# A minibinder interface with D,D-heptose 1,7-bisphosphate phosphatase

## The target and its site

The target was D,D-heptose 1,7-bisphosphate phosphatase from Sphingobacteriales bacterium UPWRP_1. The site combined a helix near its N terminus with a strand and neighbouring loops near its C terminus. All structures and binding outcomes described here were predicted computationally, and none was measured.

Target sequence: MSTQPVERLLQVWNVNSDWTLFLDRDGVMNVKPENDYVRTAQQLQWITGVPQSIARLNRHFKHTIVVTNQQGIGKGLMTEQDLLNLFAAMQNTLNATGAAIDAWYYCPHLAADNCLCRKPKVQMALQARTDFGDIDFKKAIMVGDSESDIEFGKRLGMKTVFIVPSLPVLPQNLPAADIICATLPLFAAAFD

Starting sequence of the 64-residue minibinder: ETFTFEFDYESEADARERFAAVLEARRRGLSPREAAERAFGETERRPFRGRATVAPEIYVFEPR

Structure prediction before any mutation:
């Protein structure tokens, strides 16, 4: 009754240790602050259960990779070094639970910059494929909390998971994702 | 409550439009079953068959 429909779909897809997990950061791993950006480790609030959930997911995926839009850099509200320091702090927390992110990709640009890397554009995923050498997007899952995350995944033929923390209350204009659930830990519970 | 059902559909776009209708019906307060019935109803001449689950905490959409 809880995760069994997700478990079934994972079996239908034949998800196995050749698969890659792509994660958004804000709203999936950490709480997304209203009208602000997470700029320092002190501002970061992990969503409850995420580090343990990533440890579980690490046992089931060949790669676990973050792809994140970070417009705060383009707005001059934080530096690239601030973001890299934050990634290092997050990785230290993950390592303490036996979890890890294999690579962190970010887009520092403004929406108006018309770059190639801001989701739903796919350059961050293409770079990950180049860096790892063995990523097949048809054997990948994108987990995100925004419409741009789902479109990013769909453009590459990934399977898509849309995170809606307000469930059972649904916001308007939800994208058509393969799975909609409240949190990353709930999705991860479908794995052993 | 959780409602799992099979559905027939014409194309991926058709299936997604109908699933979007399920989500809208759920947002308006219809039960999982009522939402599914409103969006999919009976179909006769659809070449493809999918499966979906509608529940308060999880939605799964498998058009094939």
């Amino acid at each position: 009754m809880s995760t069994q429909p997700v478990e079934r779909l994972l079996q239908v897809w034949n998800v196995n240790s050749d698969w890659t997990l792509f994660l958004d950061r804000d709203g999936v791993m950490n709480v997304k602050p209203e009208n602000d950006y997470v700029r320092t480790a002190q501002q970061l609030q992990w969503i409850t259960g995420v580090p343990q959930s990533i440890a579980r997911l690490n046992r089931h995926f060949k790669h676990t990779i973050v792809v994140t839009n970070q417009q705060g850099i383009g707005k001059g509200l934080m530096t690239e070094q601030d973001l890299l320091n934050l990634f290092a702090a997050m990785q230290n927390t993950l390592n303490a639970t036996g979890a890890a992110i294999d690579a962190w990709y970010y887009c520092p640009h403004l929406a108006a910059d018309n770059c190639l890397c801001r989701k739903p554009k796919v350059q961050m995923a293409l770079q990950a494929r180049t860096d790892f050498g063995d990523i097949d997007f048809k054997k990948a899952i994108m987990v995100g909390d925004s419409e741009s995350d789902i479109e990013f995944g769909k453009r590459l033929g990934m399977k898509t998971v849309f995170i809606v923390p307000s469930l059972p209350v649904l916001p308007q204009n939800l994208p058509a994702a393969d799975i909609i659930c409240a949190t990353l830990p709930l999705f991860a519970a479908a794995f052993d | 409550e959780t409602f799992t059902f099979e559905f027939d559909y014409e194309s991926e776009a058709d299936a997604r439009e109908r699933f979007a209708a399920v989500l809208e019906a759920r947002r308006r307060g219809l039960s999982p079953r009522e939402a599914a019935e409103r969006a999919f109803g009976e179909t006769e001449r659809r070449p493809f068959r999918g499966r979906a689950t509608v529940a308060p905490e999880i939605y799964v959409f498998e058009p094939r």

In the starting model, binder strand 3 ran alongside the target strand, with backbone hydrogen bonds from binder Tyr59 to target Ile180 and from binder Phe61 to target Asp178. Binder helix 1 lay against the target surface formed by Leu170, Gln172, Leu174 and Ile180, while binder strands 2 and 3 met the target helix at Pro5, Val6, Arg8, Leu9 and Val12. Each mutant was made from, and compared with, the running best, the design with the strongest predicted binding up to that point.

## The binder's scaffold and the interface rim

The P56D mutant gave a predicted gain in affinity. Binder Pro56, in the loop leading into strand 3, had only grazed target Leu167 and Pro168, whereas Asp56 rested against Pro168. Aspartate is short and polar, suits exposed turns and allows backbone conformations that proline excludes. The loop may therefore have settled more comfortably against the target. P56D was carried forward.

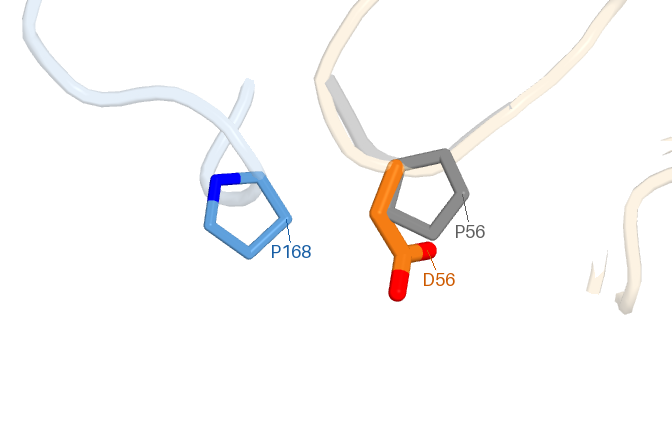
The P56D mutation beside target Pro168, with the old side chain in gray, the new one in orange and target residues in blue. Each close-up shows one of several predicted models, with close polar atoms joined by dashes; the discussion ignores those that don't recur across predictions.

The double mutant R27K/E62L was predicted to bind far less strongly, and no reliable pose was obtained for it. In the running best, binder Arg27 on helix 1 lay against target Leu170 and Gln172. Binder Glu62 on strand 3 formed a salt bridge with target Arg8 and touched Leu9 and Val12. Lysine keeps the positive charge but lacks arginine's broad guanidinium group, and leucine cannot form a salt bridge. Either mutation could have been responsible, and neither was kept.

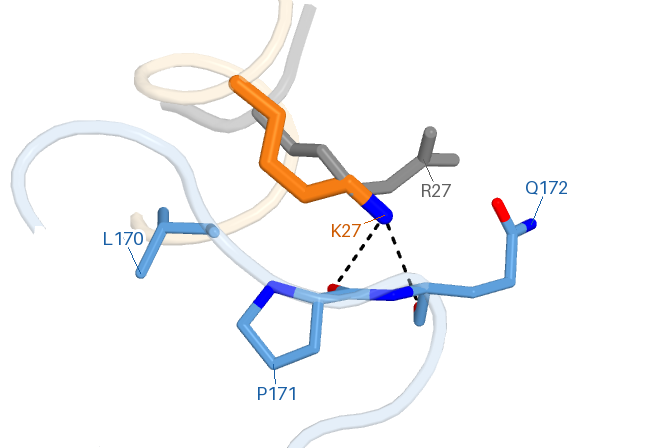
The R27K mutation with target Leu170, Pro171 and Gln172.

The Y9A mutant was expected to bind the target more avidly than the running best. Binder position 9, on strand 1, had no persistent contact with the target as either tyrosine or alanine. Elsewhere, binder Val60 lost its contact with target Val6. These contacts did not explain the gain, which may have arisen indirectly through the binder's own fold. Y9A joined P56D in the running best.

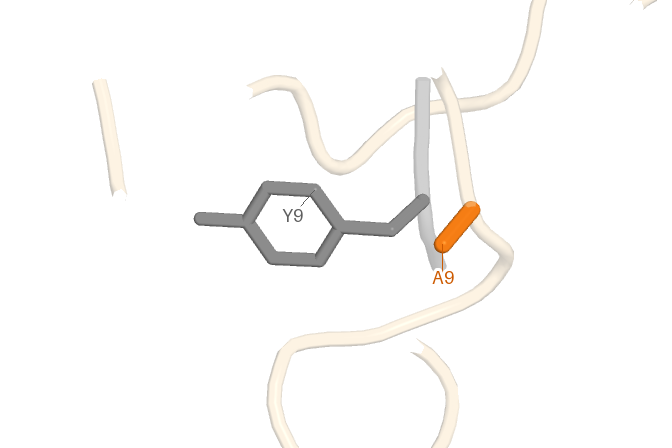
The Y9A mutation, with no target residue near enough to be drawn.

## Strand 3 opposite target Ile180

The predicted affinity conferred by Y59L trailed that of the running best by a wide margin. Binder Tyr59 had contacted both target Leu170 and Ile180. Leu59 retained the backbone hydrogen bond and the packing with Ile180, but no longer reached Leu170. The surrounding interface also shifted: binder Leu23 exchanged Ile180 for Leu170, binder Arg27 lost Gln172, and binder Asp56 lost Pro168. Binder Glu57 gained packing and a backbone hydrogen bond with target Ala182, which did not make up the deficit. The aromatic ring seemed to span a hydrophobic surface that leucine could only partly cover, and Tyr59 was retained.

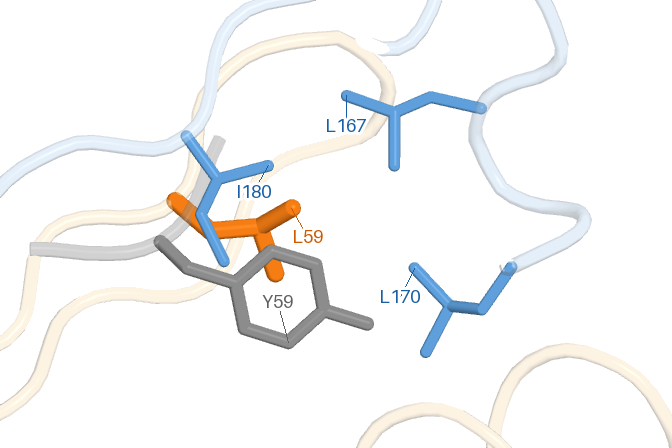
The Y59L mutation with target Leu167, Leu170 and Ile180.

For the double mutant R51Y/Y59L, computed affinity was much lower than for the running best. Binder Arg51, on strand 2, had stood close to the like charge of target Arg8, and tyrosine would in principle remove that repulsion. The mutant, however, also lacked the Tyr59 ring that covered target Leu170 and Ile180, and it could not be placed on the target with confidence. Since Y59L alone had caused a large predicted loss, the value of R51Y remained unknown. Both mutations were discarded.

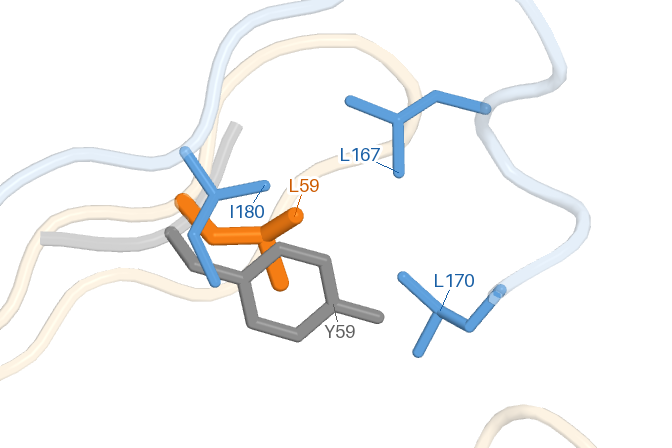
The Y59L mutation of the R51Y/Y59L mutant, with target Leu167, Leu170 and Ile180.

After Y59E, the binder was predicted to bind far more loosely. No dependable pose emerged, so the contacts of Glu59 could not be described. In the arrangement held by Tyr59, a carboxylate would have faced target Leu170 and Ile180, which offer nothing to compensate for stripping water from a charge. Together with the leucine result, this suggested that the position needed a broad, largely nonpolar side chain. The running best was unchanged.

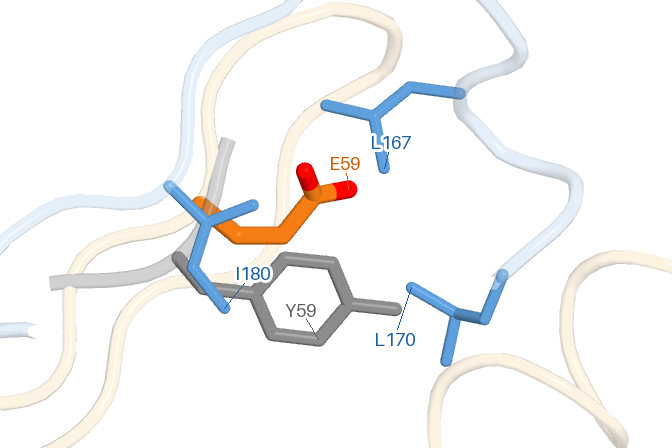
The Y59E mutation with target Leu167, Leu170 and Ile180.

## The binder's loops and helix face

The double mutant T43S/A55S showed a gain in computed affinity. Both positions lay in binder loops, and neither held a lasting contact with the target before or after mutation. Elsewhere, binder Arg16 was no longer close to the like charge of target Lys154. Relief of that repulsion may have helped, as may the suitability of small, polar serine for exposed loops. The effect could not be assigned to either mutation, and both were carried forward.

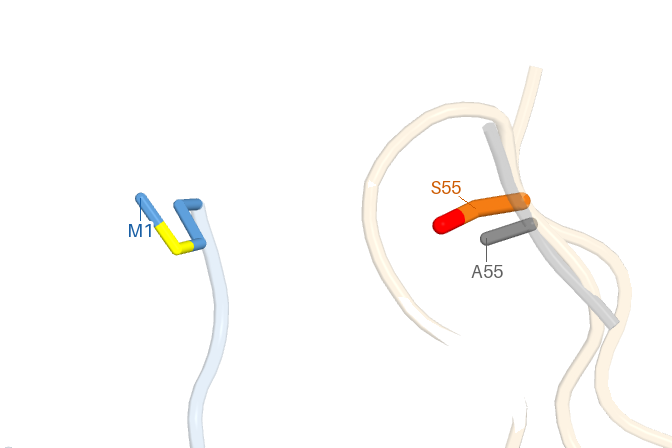
The A55S mutation of the T43S/A55S mutant, with target Met1.

The L23N mutant was predicted to bind much less strongly. Binder Leu23, on helix 1, had nestled against target Leu174 and Ile180. Asn23 touched Leu174 and Leu170 but lost Ile180, and binder Arg16 again approached target Lys154. An amide is poorly matched to aliphatic neighbours, which cannot satisfy its hydrogen-bonding groups, and asparagine is also less favourable than leucine in a helix. Both properties may have contributed, and Leu23 was kept.

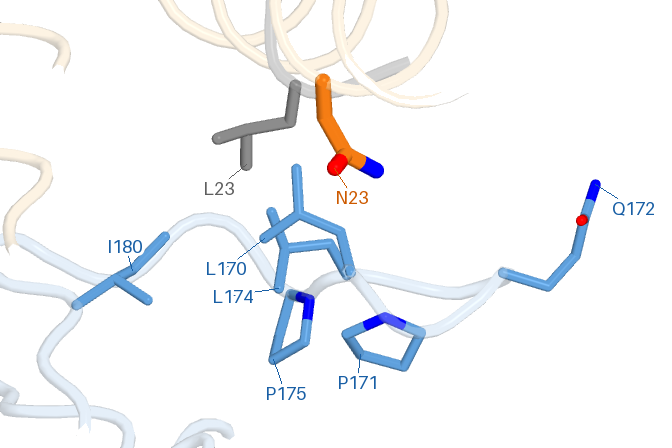
The L23N mutation with target Leu170, Pro171, Gln172, Leu174, Pro175 and Ile180.

The D56Y mutant was expected to bind the target far less avidly than the running best. Tyr56 lay against target Pro168 just as Asp56 had, so the contacts did not account for the loss. Although aromatic rings often stack well on proline, this binder loop may have accommodated a short, polar side chain better than a bulky one. Asp56 remained in place.

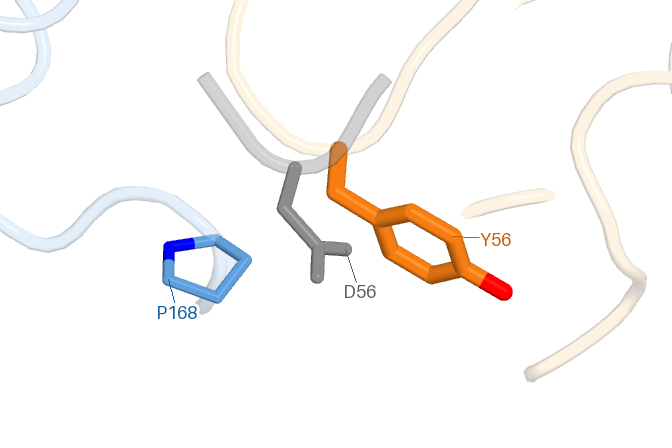
The D56Y mutation beside target Pro168.

## Strand 3 and its flanking contacts

The modelled affinity conferred by V60L fell below that of the running best. Binder Val60, on strand 3, had fitted against Pro5 and Leu9 of the target helix. Leu60 kept Pro5 and reached target Val6 and Ile179, but lost Leu9, while binder Thr53 lost its contact with Pro5. The longer side chain apparently altered the fit against the helix, and it also gave up the β-branching that favours valine in a strand. The mutation was not adopted.

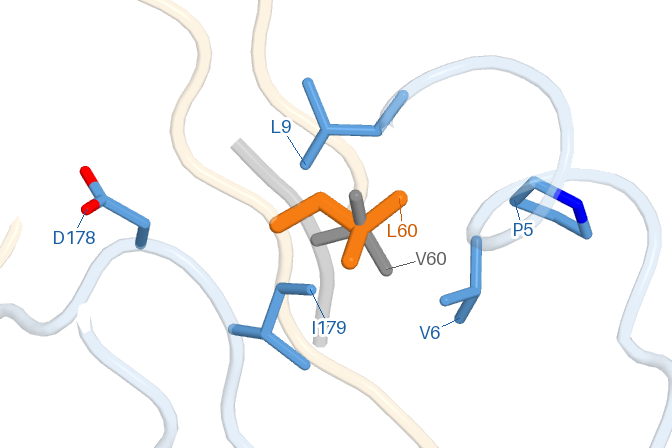
The V60L mutation with target Pro5, Val6, Leu9, Asp178 and Ile179.

For the double mutant R26M/Y59L, predicted affinity was far lower than for the running best. On binder helix 1, Met26 made a fuller contact with target Leu170 than the glancing one of Arg26. Leu59 kept its packing and backbone hydrogen bond with target Ile180, but touched Leu167 in place of Leu170. Nearby, binder Glu57 left target Met1 for Leu186 and a backbone hydrogen bond with Ala182, binder Ile58 gained target Thr3, and binder Glu62 lost target Leu9. Covering Leu170 from the helix thus did not appear to substitute for the tyrosine ring. The separate effect of R26M was unresolved, and neither mutation was retained.

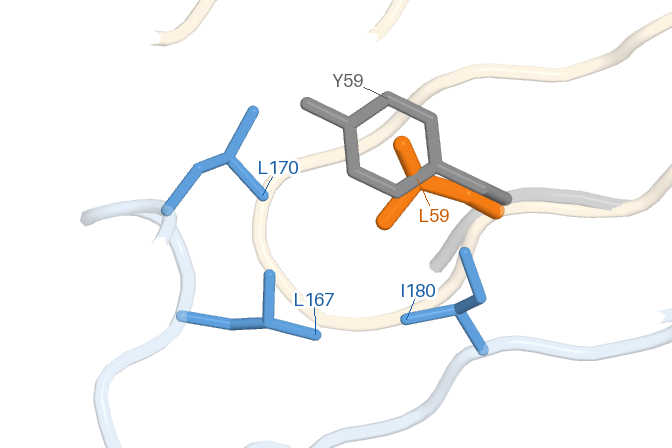
The Y59L mutation of the R26M/Y59L mutant, with target Leu167, Leu170 and Ile180.

After D56F, the binder was expected to bind much more loosely. The contact between binder Asp56 and target Pro168 was replaced by no clear alternative, as the complex could not be modelled reliably. Phenylalanine lacks tyrosine's hydroxyl yet also fared badly, which pointed to aromatic bulk or the loss of aspartate's own properties as the shared problem. Asp56 was again kept.

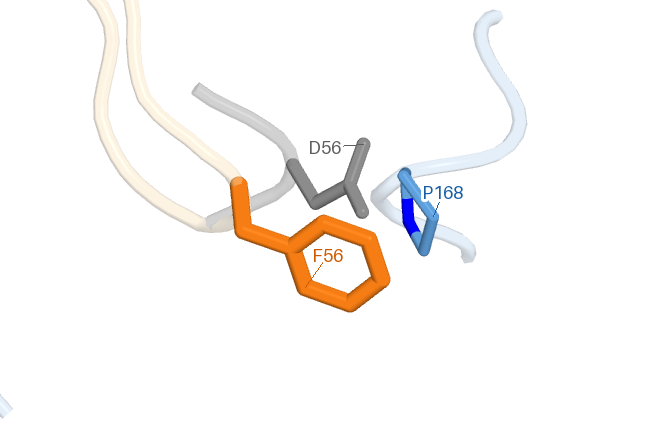
The D56F mutation beside target Pro168.

The R16W mutant showed essentially no change in predicted affinity. In the running best, binder Arg16 on helix 1 formed a salt bridge with target Asp178. Trp16 instead lay across target Ala176, Ala177 and Asp178, and binder Val60 regained contact with target Val6. The added packing plausibly balanced the lost charge pair, suggesting that this position could serve in either way. The running best kept Arg16.

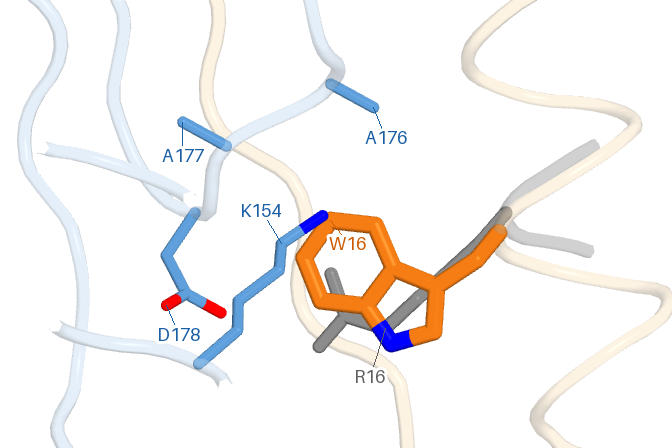
The R16W mutation with target Lys154, Ala176, Ala177 and Asp178.

## Along the edge of the paired strands

The V60A mutant was predicted to bind less strongly. Where binder Val60 had sat firmly against target Pro5 and Leu9, Ala60 only brushed those residues and Asp178. A methyl group was presumably too small to fill the space. With both a larger and a smaller side chain predicted to be worse, valine appeared well matched in size and shape, and it was retained.

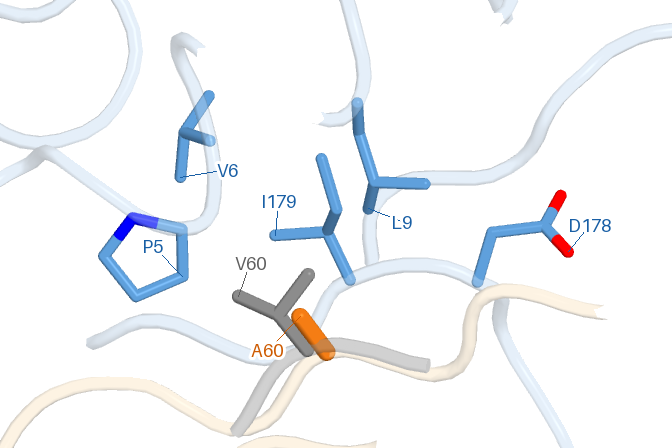
The V60A mutation with target Pro5, Val6, Leu9, Asp178 and Ile179.

The E57V mutant was expected to bind less avidly than the running best. Binder position 57, in the loop just before strand 3, touched target Met1 as either glutamate or valine, leaving the loss unexplained by contacts. A flexible, charged side chain may have suited this loop better than a branched hydrophobic one. The mutation was set aside.

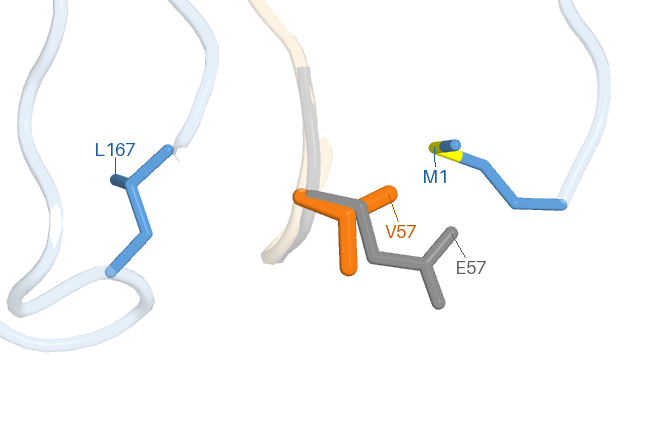
The E57V mutation with target Met1 and Leu167.

The affinity predicted for F61H lagged far behind that of the running best, and the mutant had no trustworthy pose. Binder Phe61, on strand 3, had contributed a backbone hydrogen bond to target Asp178, which histidine could in principle also make. That contact therefore did not explain the result. The larger, more hydrophobic phenyl ring may have supported the binder's fold and held the strand in position for pairing. Phe61 was kept.

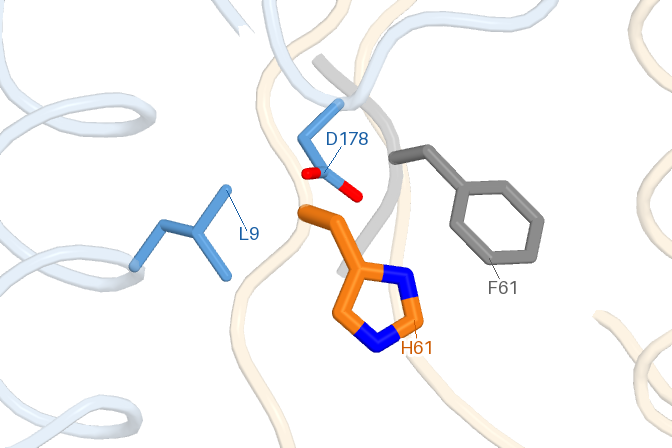
The F61H mutant laid onto the earlier design's pose, with target Leu9 and Asp178.

## What the target asks of a binder

The best design overall carried Y9A, T43S, A55S and P56D. Its predicted binding was far stronger than that of the starting design, and its interface was modelled with confidence.

Final sequence: ETFTFEFDAESEADARERFAAVLEARRRGLSPREAAERAFGESERRPFRGRATVSDEIYVFEPR

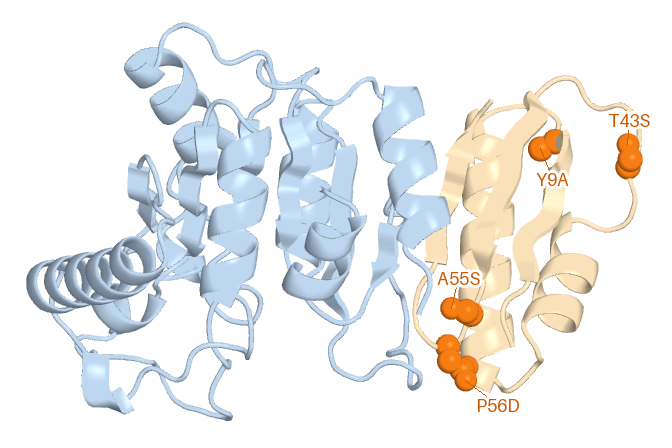
The final complex, with the target in pale blue, the binder in pale orange and the side chains that differ from the start as orange spheres.

The predictions favoured a binder strand paired with the target backbone at Asp178 and Ile180, flanked by closely fitted hydrophobic side chains. On that strand they favoured tyrosine at binder position 59 to span target Leu170 and Ile180, valine at 60 against target Pro5 and Leu9, and phenylalanine at 61. On the binder helix they favoured leucine at 23 against target Leu174 and Ile180, while position 16 accepted either arginine or tryptophan near target Asp178. Binder Arg27 and Glu62 were best left in place, although they were only changed together.

The predicted gains came from the periphery: aspartate at binder position 56 beside target Pro168, alanine at 9, and the pair of serines at 43 and 55. The predictions argued against leucine or glutamate at 59, asparagine at 23, histidine at 61 and aromatic rings at 56 and, less severely, against resizing Val60 or placing valine at 57.